# Designing a nanobody against a grapevine RING-type E3 ubiquitin ligase

The target is an RING-type E3 ubiquitin transferase from the grapevine, Vitis vinifera, and the sequence used may be one domain of it. RING domains are compact, zinc-binding folds that help attach ubiquitin to other proteins.

The site poses a mixed chemical problem. One loop of the target carries the acids E19, E20, E28 and E29, but between them lie the greasy side chains of A21, M22 and L27. Nearby, a strand runs through G43, H44 and E45, with the basic R38 beside it, while I63 and K65 form another edge. A binder therefore has to satisfy charge, cover hydrophobic surface and pair with exposed backbone, all within a small area.

Every structure and every outcome here is computed from a model's own rating of the interface, not measured at the bench.

Target: MVSKCLTKTTYHSSDQNQEEAMCTICLEEYKSKEEVGRMKNCGHEYHVGCIRKWLSMKNSCPICKAPALANGLKEE

Starting nanobody: QVQLVESGGGVVQPGRSLRLSCAASGSTSSIDMMGWYRQAPGKQRELVASIVIASGDTNYADSVKGRFTISRDNSKNTMYLQMNSLKPEDTAVYYCYAVVQITKTEERRIHRAYWGQGTQVTVSS

Predicted complex (target, then binder):
């Protein structure tokens, strides 16, 4: 898993009248209690499942192309 | 705000081609990525193709790779989807979408998508 490049958070509904944030991989709005993955390198956010699948195919942020599994990534 | 208008849909026989167009207007300088998704009755939305504006990098769903090509006009306000070798499984409403940054904090970059009204593509004999 690529958990070392993501910060996981739980989505909570914001103000009732705010623009709805969404996962731009699947184009679905986040629902309350869904897990959101934030790229540590660039700060962009996606559903955890969506970004994991994406990173299995490409080592880059879908939006800004910043490397996700950077060259110096340290493994355990 | 971004407004998107799709065109080019229609009814065609299997094996034929269609070219979809997407005209973008409004605050187009804030768009980071554009693409196409489709939705058939009773199915979830499927991302078809996308292009990152700054880098030109493209991405395609496995179901369409080798058959569909996303491109942009020299004007850069119009995006196209060339759809070749169409199959009945490609029948759907096709939506152009644009990804726009809506929130930026010290740790987070939050986006949302806008999309148009859609254009119907029907592939049947």
């Amino acid at each position: 898993m690529v958990s070392k490049c993501l910060t996981k958070t739980t989505y909570h509904s914001s103000d009732q009248n705010q623009e709805e944030a969404m996962c731009t991989i699947c184009l679905e709005e986040y629902k309350s209690k869904e897990e959101v993955g934030r790229m540590k390198n660039c700060g962009h956010e996606y559903h955890v499942g969506c970004i994991r699948k994406w990173l299995s195919m490409k080592n880059s942020c879908p939006i800004c192309k910043a490397p996700a599994l950077a060259n110096g990534l340290k493994e355990e | 705000q971004v407004q998107l208008v799709e065109s080019g849909g229609g009814v065609v026989q299997p094996g034929r081609s269609l070219r979809l167009s997407c005209a973008a207007s409004g605050s187009t300088s804030s768009i980071d990525m554009m693409g196409w998704y489709r939705q058939a009755p009773g199915k979830q939305r499927e991302l078809v193709a996308s292009i990152v504006i700054a880098s030109g990098d493209t991405n395609y769903a496995d179901s369409v790779k080798g058959r569909f090509t996303i491109s942009r006009d020299n004007s850069k306000n119009t995006m196209y989807l060339q759809m070749n070798s169409l199959k009945p499984e490609d029948t759907a409403v096709y939506y152009c979408y644009a990804v726009v940054q809506i929130t930026k904090t010290e740790e987070r970059r939050i986006h949302r998508a806008y999309w148009g009204q859609g254009t119907q593509v029907t592939v049947s004999s």

Residues are numbered sequentially along each chain. In the starting design, most of the modelled contacts come from CDR3, the long third loop. R108 forms a salt bridge with the target's E45, although it also sits close to the like-charged R38. R109 and H111 pair through their backbones with the target's G43 and M22. Framework residues Y37 and L47 lie against L27. This design is the first current lead.

## 1. R112Y + A113R

Do the CDR3 mutations R112Y + A113R leave the binder binding the target better or worse than the current lead?

Better, by prediction, and this design becomes the current lead. Before, R112 rests on the target's E19 and M22, and A113 touches M22. Now Y112 covers E19, E20 and A21, while R113 keeps M22 and its side chain hydrogen-bonds to the backbone of L27. Elsewhere the binder's D32 and V52 gain I63 and M33 gains L27, at the cost of R45's bond to L27, N59's bond to K58 and V99's contact with T24. A likely reason is reach: arginine can extend to a backbone that alanine cannot. The two mutations arrive together, so neither can claim the gain.

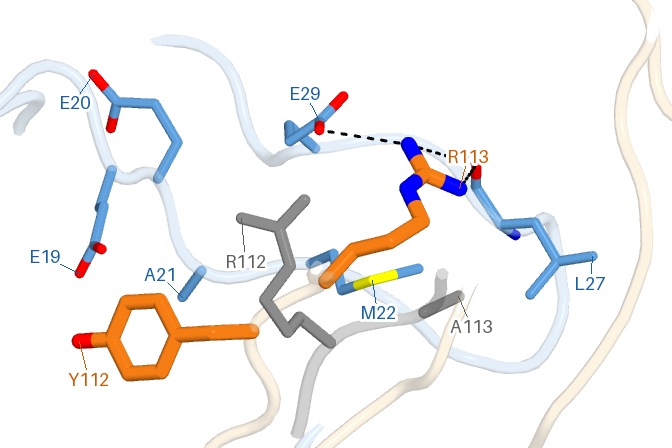
Close-up of R112Y + A113R, with the old side chains gray, the new ones orange and target residues E19, E20, A21, M22, L27 and E29 blue. These views use one predicted model apiece and draw its polar contacts as dashes; the description keeps to bonds found in a majority of the models.

## 2. R108P + R109Y

Does the R108P + R109Y variant bind the target more tightly or more loosely than the current lead?

Much more loosely, the model predicts, so the lead is unchanged. In the lead, R108 holds its salt bridge with E45, and R109 does double duty: its side chain bonds to the backbone of C42, while its own backbone pairs with G43 and E45. The variant yields no binding pose that can be trusted, so its new contacts are unknown. The loss probably reflects the removal of two positive charges beside an acidic residue, though the pair cannot show which position matters more.

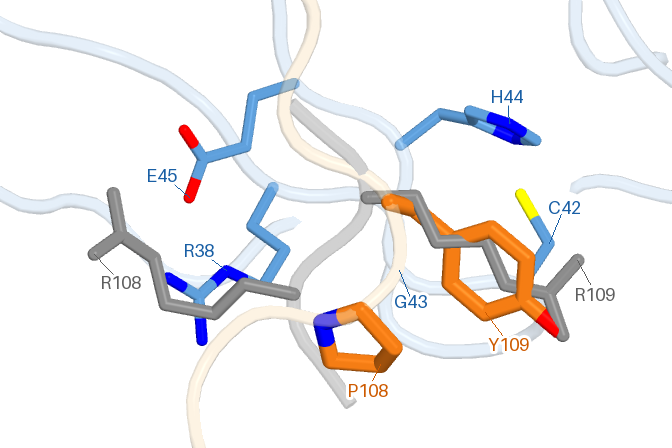
Close-up of R108P + R109Y, with target residues R38, C42, G43, H44 and E45.

## 3. D57Y + R108W

Does D57Y + R108W give this binder better affinity for the target than the current lead has?

No, the predicted affinity is far poorer, and the lead stays. D57, in CDR2, forms a salt bridge with the target's K65, and R108 in CDR3 forms one with E45. Tyrosine and tryptophan are both large, aromatic and uncharged, so neither can replace a salt bridge, which is the likeliest explanation. The model is unsure how this variant sits, and the two effects remain entangled.

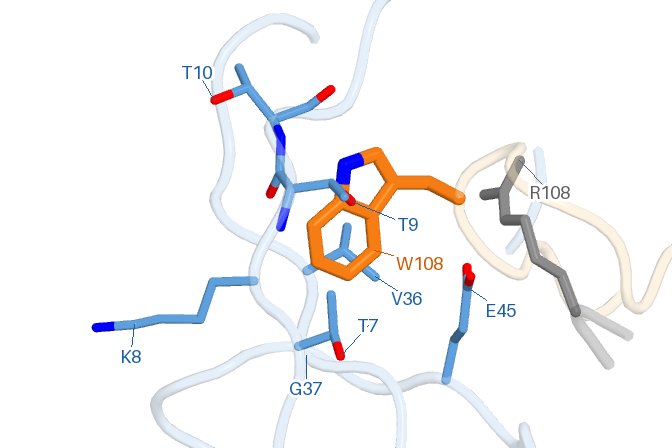
Close-up of R108W, laid onto the earlier design's pose, with target residues T7, K8, T9, T10, V36, G37 and E45.

## 4. R108M

Does R108M, on its own, leave the binder binding better or worse than the current lead?

Worse, by prediction, and the mutation is dropped. Here the position is tested alone. R108 packs on the target's R38 and bridges to E45; methionine is also long, but it carries no charge. It removes the awkward closeness of two arginines, yet any relief does not make up for the change. The lost attraction to E45 is a reasonable inference, but the variant's own contacts cannot be read with confidence.

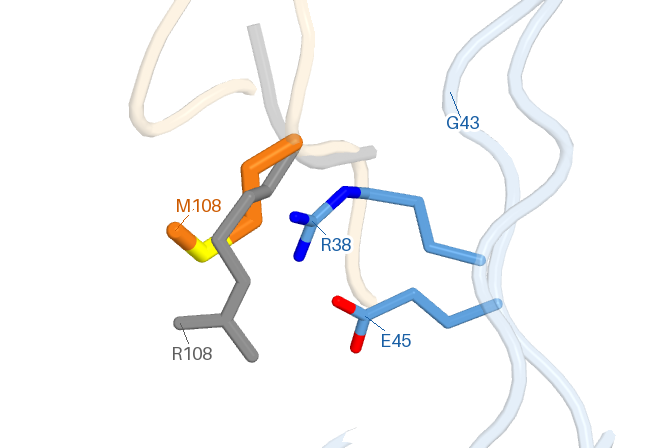
Close-up of R108M, with target residues R38, G43 and E45.

## 5. R113Y

Does the R113Y variant hold the target more tightly or more loosely than the current lead?

Far more loosely, according to the prediction, so R113 is kept. In the lead, this CDR3 arginine lies against M22 and its side chain bonds to the backbone of L27. Tyrosine could in principle cover a methionine, but it brings no positive charge to a part of the target crowded with glutamates, which may be what counts. No dependable pose emerges for Y113.

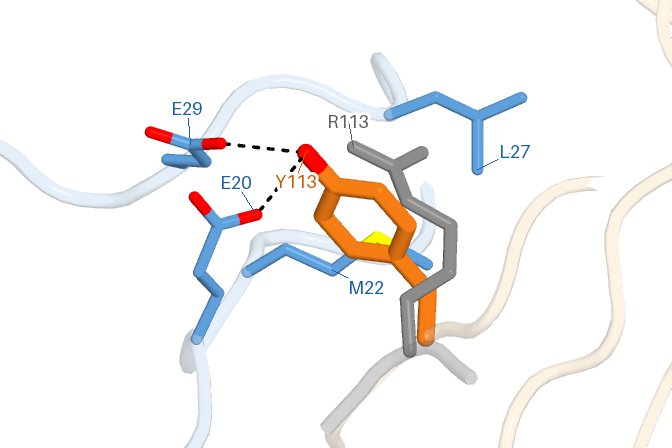
Close-up of R113Y, with target residues E20, M22, L27 and E29.

## 6. D32F + H111I

Does D32F + H111I improve the binder's affinity over that of the current lead?

No, affinity is predicted to be much poorer, and the lead carries on unaltered. D32, in CDR1, touches the target's I63. H111, in CDR3, pairs backbone to backbone with M22 while its side chain sits among T24, H44 and I63. Isoleucine lacks histidine's polar ring, which may suit T24 and H44 less well. That is only a partial account: the variant's pose is uncertain, and the share owed to D32F is unknown.

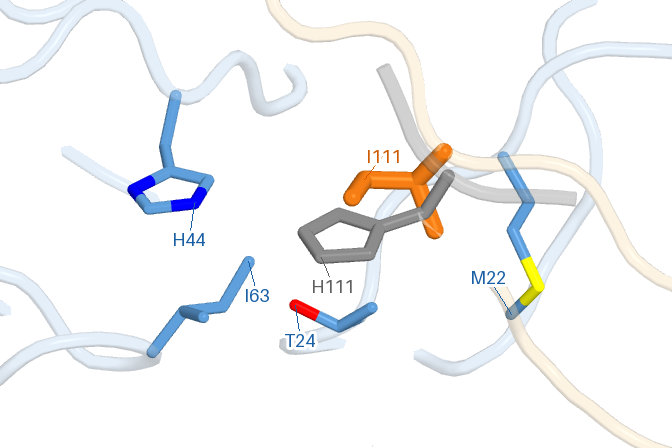
Close-up of H111I, with target residues M22, T24, H44 and I63.

## 7. V52A + Y112L

Do V52A + Y112L leave the binder better or worse at binding than the current lead?

Worse, the model expects, and neither mutation is carried forward. V52, in CDR2, rests on the target's I63; A52 has no lasting contact. In CDR3, Y112 spans E19, E20 and A21, whereas L112 keeps only E19 and A21. Further away, L47 loses L27, D57 loses its salt bridge with K65 and R109 no longer packs on G43. Both new side chains are smaller, so reduced coverage is the simplest inference for the pair.

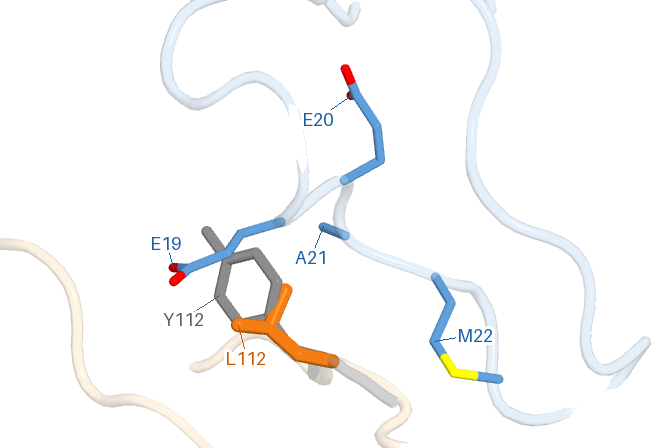
Close-up of Y112L, with target residues E19, E20, A21 and M22.

## 8. R109Q + R113V

Does the R109Q + R113V variant bind more tightly or more loosely than the current lead?

Much more loosely, by prediction, leaving the lead in place. Both arginines use their side chains to bond to target backbone, R109 at C42 and R113 at L27. Glutamine is polar but shorter and uncharged, and valine's side chain cannot hydrogen-bond at all. Losing those anchors plausibly explains the drop, though the modelled pose is too uncertain to confirm it or to divide the blame.

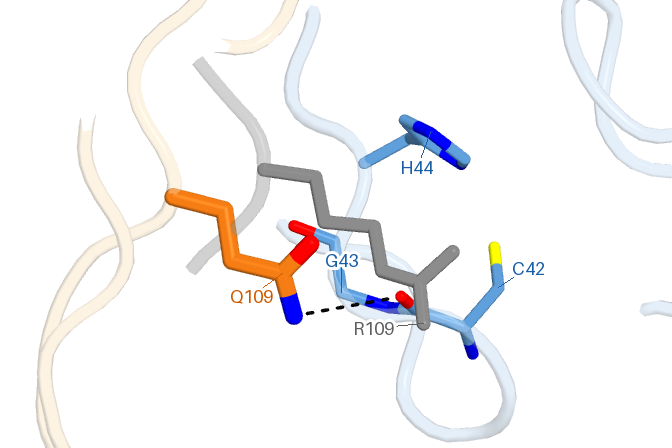
Close-up of R109Q, with target residues C42, G43 and H44.

## 9. M33A

Does M33A give better affinity for the target than the current lead has?

No, far poorer affinity is predicted, so M33 remains. This CDR1 methionine lies against the target's T24 and L27. Alanine is also nonpolar but much smaller, and it probably leaves part of that surface uncovered. Since this is a single mutation, the predicted loss belongs to position 33, even though the variant has no reliable pose to inspect.

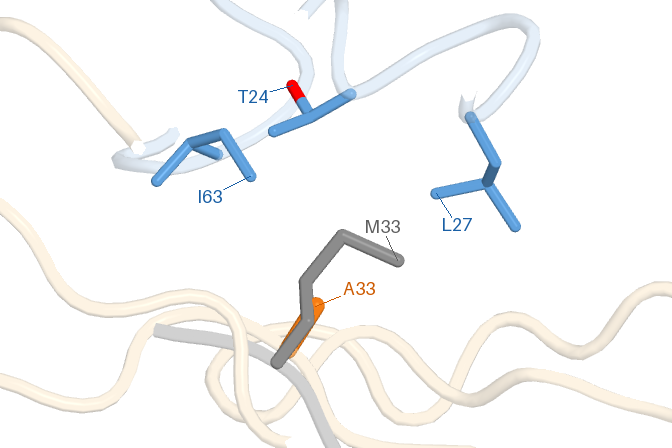
Close-up of M33A, with target residues T24, L27 and I63.

## 10. E107G + R113Y

Do E107G + R113Y leave the binder binding the target better or worse than the current lead?

Far worse, in the model's estimate, and the lead does not change. E107, in CDR3, makes only marginal contact with the target's G43, whereas R113 packs on M22 and bonds to the backbone of L27. R113Y is already predicted to be very costly alone, so it may account for this result too. What E107G contributes cannot be told from the pair, and the pose is again unclear.

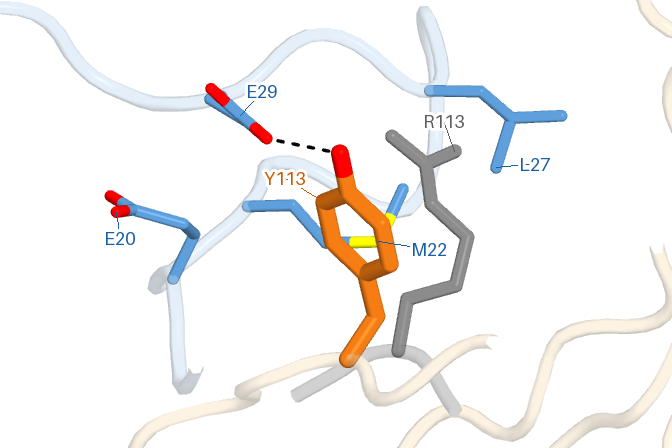
Close-up of R113Y, with target residues E20, M22, L27 and E29.

## 11. R108E

Would the R108E variant bind more tightly or more loosely than the current lead?

Far more loosely, the prediction says, so the arginine stays. R108 bridges to the target's E45. Glutamate reverses the charge: it could attract R38, but it would face E45 with a like charge. That repulsion is a sensible inference for the loss, although the model gives no firm picture of where E108 ends up.

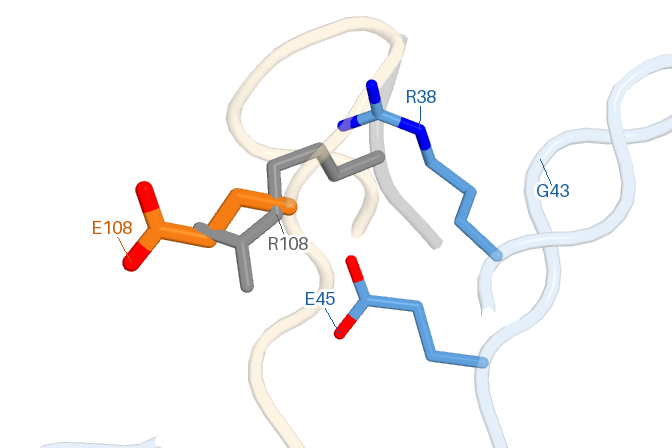
Close-up of R108E, laid onto the earlier design's pose, with target residues R38, G43 and E45.

## 12. E107G

Does E107G, alone this time, give better affinity than the current lead has?

Yes, better affinity is predicted, and this design becomes the current lead. E107 only grazes the target's G43, and G107 does little more, brushing C42 and G43. The contacts do not explain the gain. Glycine makes a loop more flexible and removes a negative charge, but nothing here shows that either property is responsible.

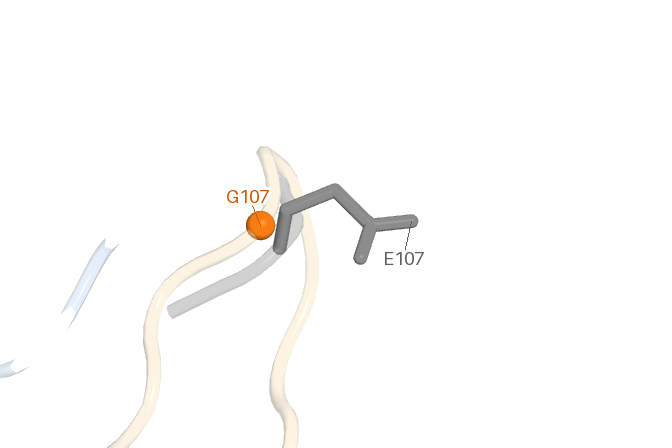
Close-up of E107G; no target residue is close enough to be drawn.

## 13. Q101E + I110V

Do the CDR3 mutations Q101E + I110V leave the binder binding better or worse than the current lead?

Better, by prediction, and both are carried forward in a new current lead. Q101 hydrogen-bonds to the target's H44, and E101 does the same. I110 packs on the charged E45, while V110 packs on A21 instead. Valine against alanine is a more natural nonpolar match, which may help, but the mutations come as a pair and their contributions cannot be separated.

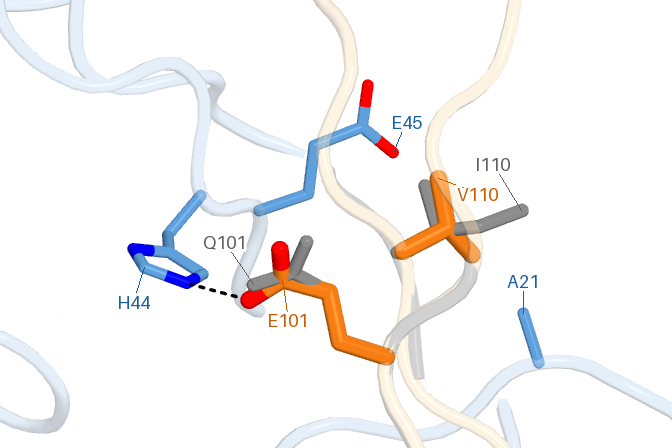
Close-up of Q101E + I110V, with target residues A21, H44 and E45.

## 14. D32L + Y114N

Is the D32L + Y114N variant a tighter or a looser binder than the current lead?

Looser, the model predicts, so the lead stands. At position 32 in CDR1, leucine still rests on the target's I63, as aspartate did. At position 114 in CDR3, tyrosine packs on E19 but asparagine scarcely meets it, and L47 also loses L27. The smaller, non-aromatic asparagine probably covers less surface, but a cost from D32L cannot be excluded.

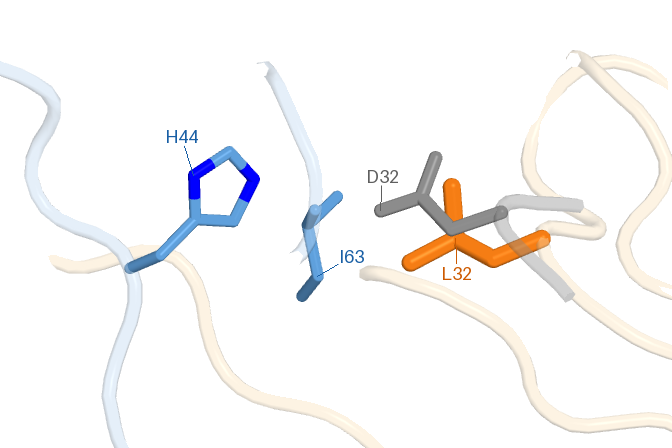
Close-up of D32L, with target residues H44 and I63.

## 15. Y97A + E101I

Does Y97A + E101I raise the binder's affinity above that of the current lead?

No, affinity is predicted to fall a long way, and both mutations are set aside. In the lead, Y97 has only slight contact with the target's L27, while E101 hydrogen-bonds to H44. Isoleucine's side chain cannot make that bond, which offers one plausible reason. Y97A could also contribute, and the variant's placement is too uncertain to settle the matter.

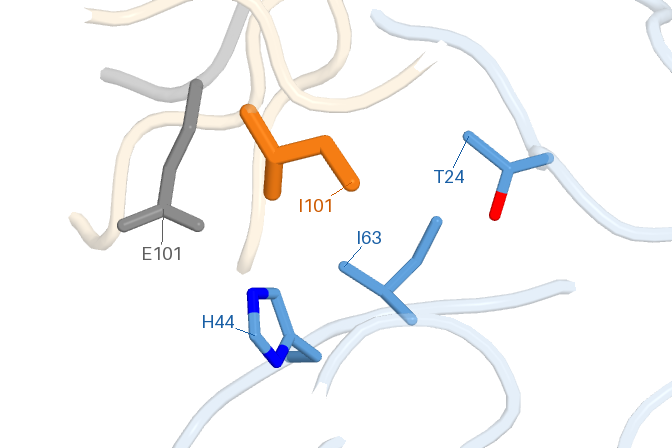
Close-up of E101I, laid onto the earlier design's pose, with target residues T24, H44 and I63.

## 16. Y112R + R113A

Do Y112R + R113A, which restore the starting residues at both positions, leave binding better or worse than in the current lead?

Far worse, by prediction, so Y112 and R113 stay. R112 is not idle: it packs on the target's E19 and M22, its side chain bonds to the backbone of E20, and it forms a salt bridge with E29. But A113 keeps only M22, giving up R113's bond to L27 and its salt bridge with E29. The whole pose shifts: D57 packs on K65, Y97 on L27 and V99 on T24, while D32 loses I63, V99 loses M22 and E101 loses H44. The new contacts apparently do not repay the lost ones.

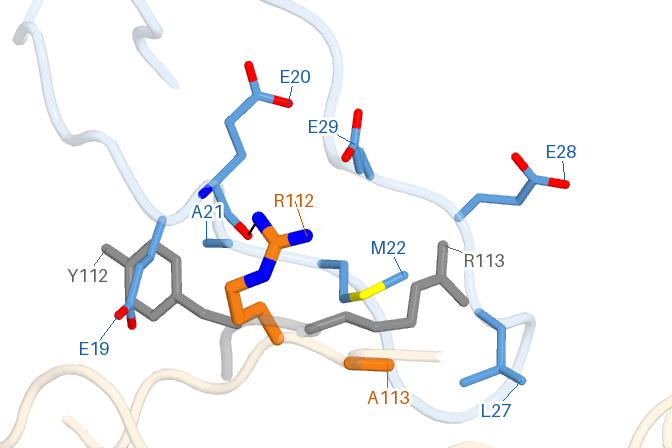
Close-up of Y112R + R113A, with target residues E19, E20, A21, M22, L27, E28 and E29.

## 17. R108K

Does the R108K variant bind the target more tightly or more loosely than the current lead?

Far more loosely, the model predicts, and the arginine is retained. Lysine keeps the positive charge and still packs on the target's R38 and E45, but the salt bridge with E45 is gone. R109 even gains a hydrogen bond to H44. Arginine's broader charged group may suit E45 better, yet so large a predicted loss is more than these contacts readily explain.

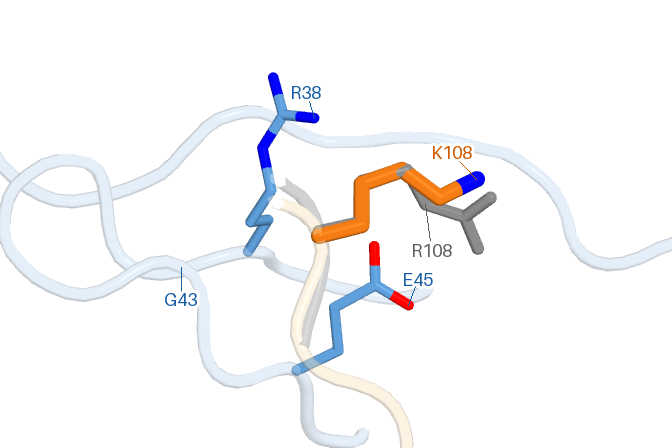
Close-up of R108K, with target residues R38, G43 and E45.

## 18. V99K

Does V99K give better affinity for the target than the current lead has?

No, much poorer affinity is predicted, and V99 is kept. This CDR3 valine packs on the target's M22, one nonpolar side chain against another. Lysine puts a charge there, and burying a charge against methionine is likely to be costly. The variant's pose is not dependable, but the mutation stands alone, so the predicted loss is its own.

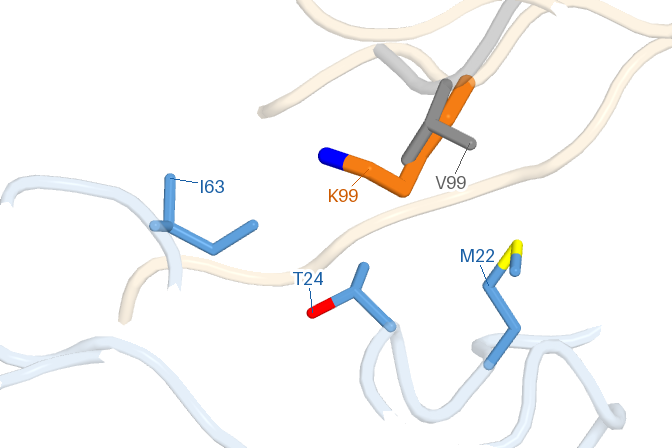
Close-up of V99K, with target residues M22, T24 and I63.

## 19. H111K + Y114A

Do H111K + Y114A leave the binder binding better or worse than the current lead?

Far worse, by prediction, and the lead is untouched. H111 pairs through its backbone with the target's M22 and packs on T24, H44 and I63; Y114 packs on E19. Both mutations remove an aromatic ring, so lost packing is a fair inference. With no trustworthy pose, the two positions cannot be judged separately.

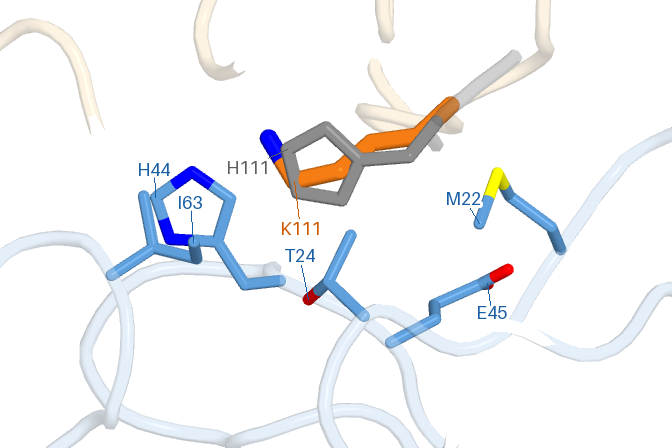
Close-up of H111K, with target residues M22, T24, H44, E45 and I63.

## The best design and what this target wants

The overall best is the design that combines R112Y, A113R, E107G, Q101E and I110V. It is predicted to bind far better than the starting nanobody, with moderate confidence in its modelled interface.

Final nanobody: QVQLVESGGGVVQPGRSLRLSCAASGSTSSIDMMGWYRQAPGKQRELVASIVIASGDTNYADSVKGRFTISRDNSKNTMYLQMNSLKPEDTAVYYCYAVVEITKTEGRRVHYRYWGQGTQVTVSS

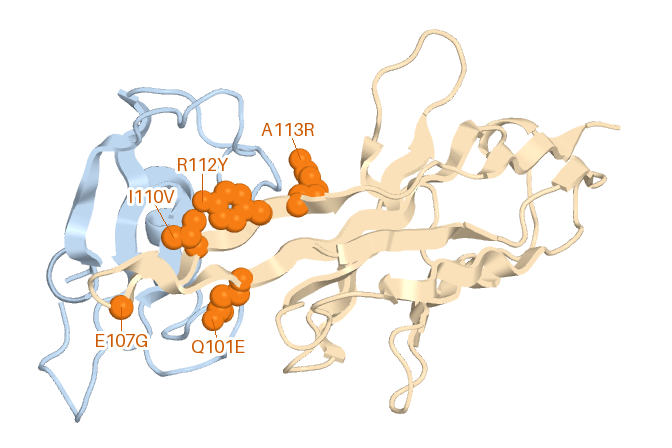
The whole final complex, with the target pale blue, the binder pale orange and the side chains that differ from the start shown as orange spheres.

The predictions favor a binder whose CDR3 carries most of the interface. Position 108 wants arginine, facing the target's E45: methionine, glutamate and even lysine are each predicted to be worse alone, so neither length nor positive charge is enough. Position 113 also favors arginine, which reaches the backbone of L27 and the acid E29; tyrosine fails there by itself. Arginine at 109 looks valuable for its hold on C42, but it is only ever changed alongside another residue.

Around these charged anchors, the target wants nonpolar cover. M33 and V99 are supported by single mutations: the first should not shrink to alanine, nor the second become lysine. Tyrosine at 112 and 114, histidine at 111 and valine at 52 are favored more tentatively, because their replacements always come in pairs. The same caution applies to D32, D57 and Y97, and to E101 and V110, whose gain is shared. Glycine at 107 is favored by a single mutation, though its contacts do not say why.

What to avoid, then, is removing or reversing charge opposite E45, trimming the side chains that cover M22 and L27, or placing a charge against M22 where a nonpolar residue already fits. A new salt bridge is not a sure gain either, if the pose must shift to make it.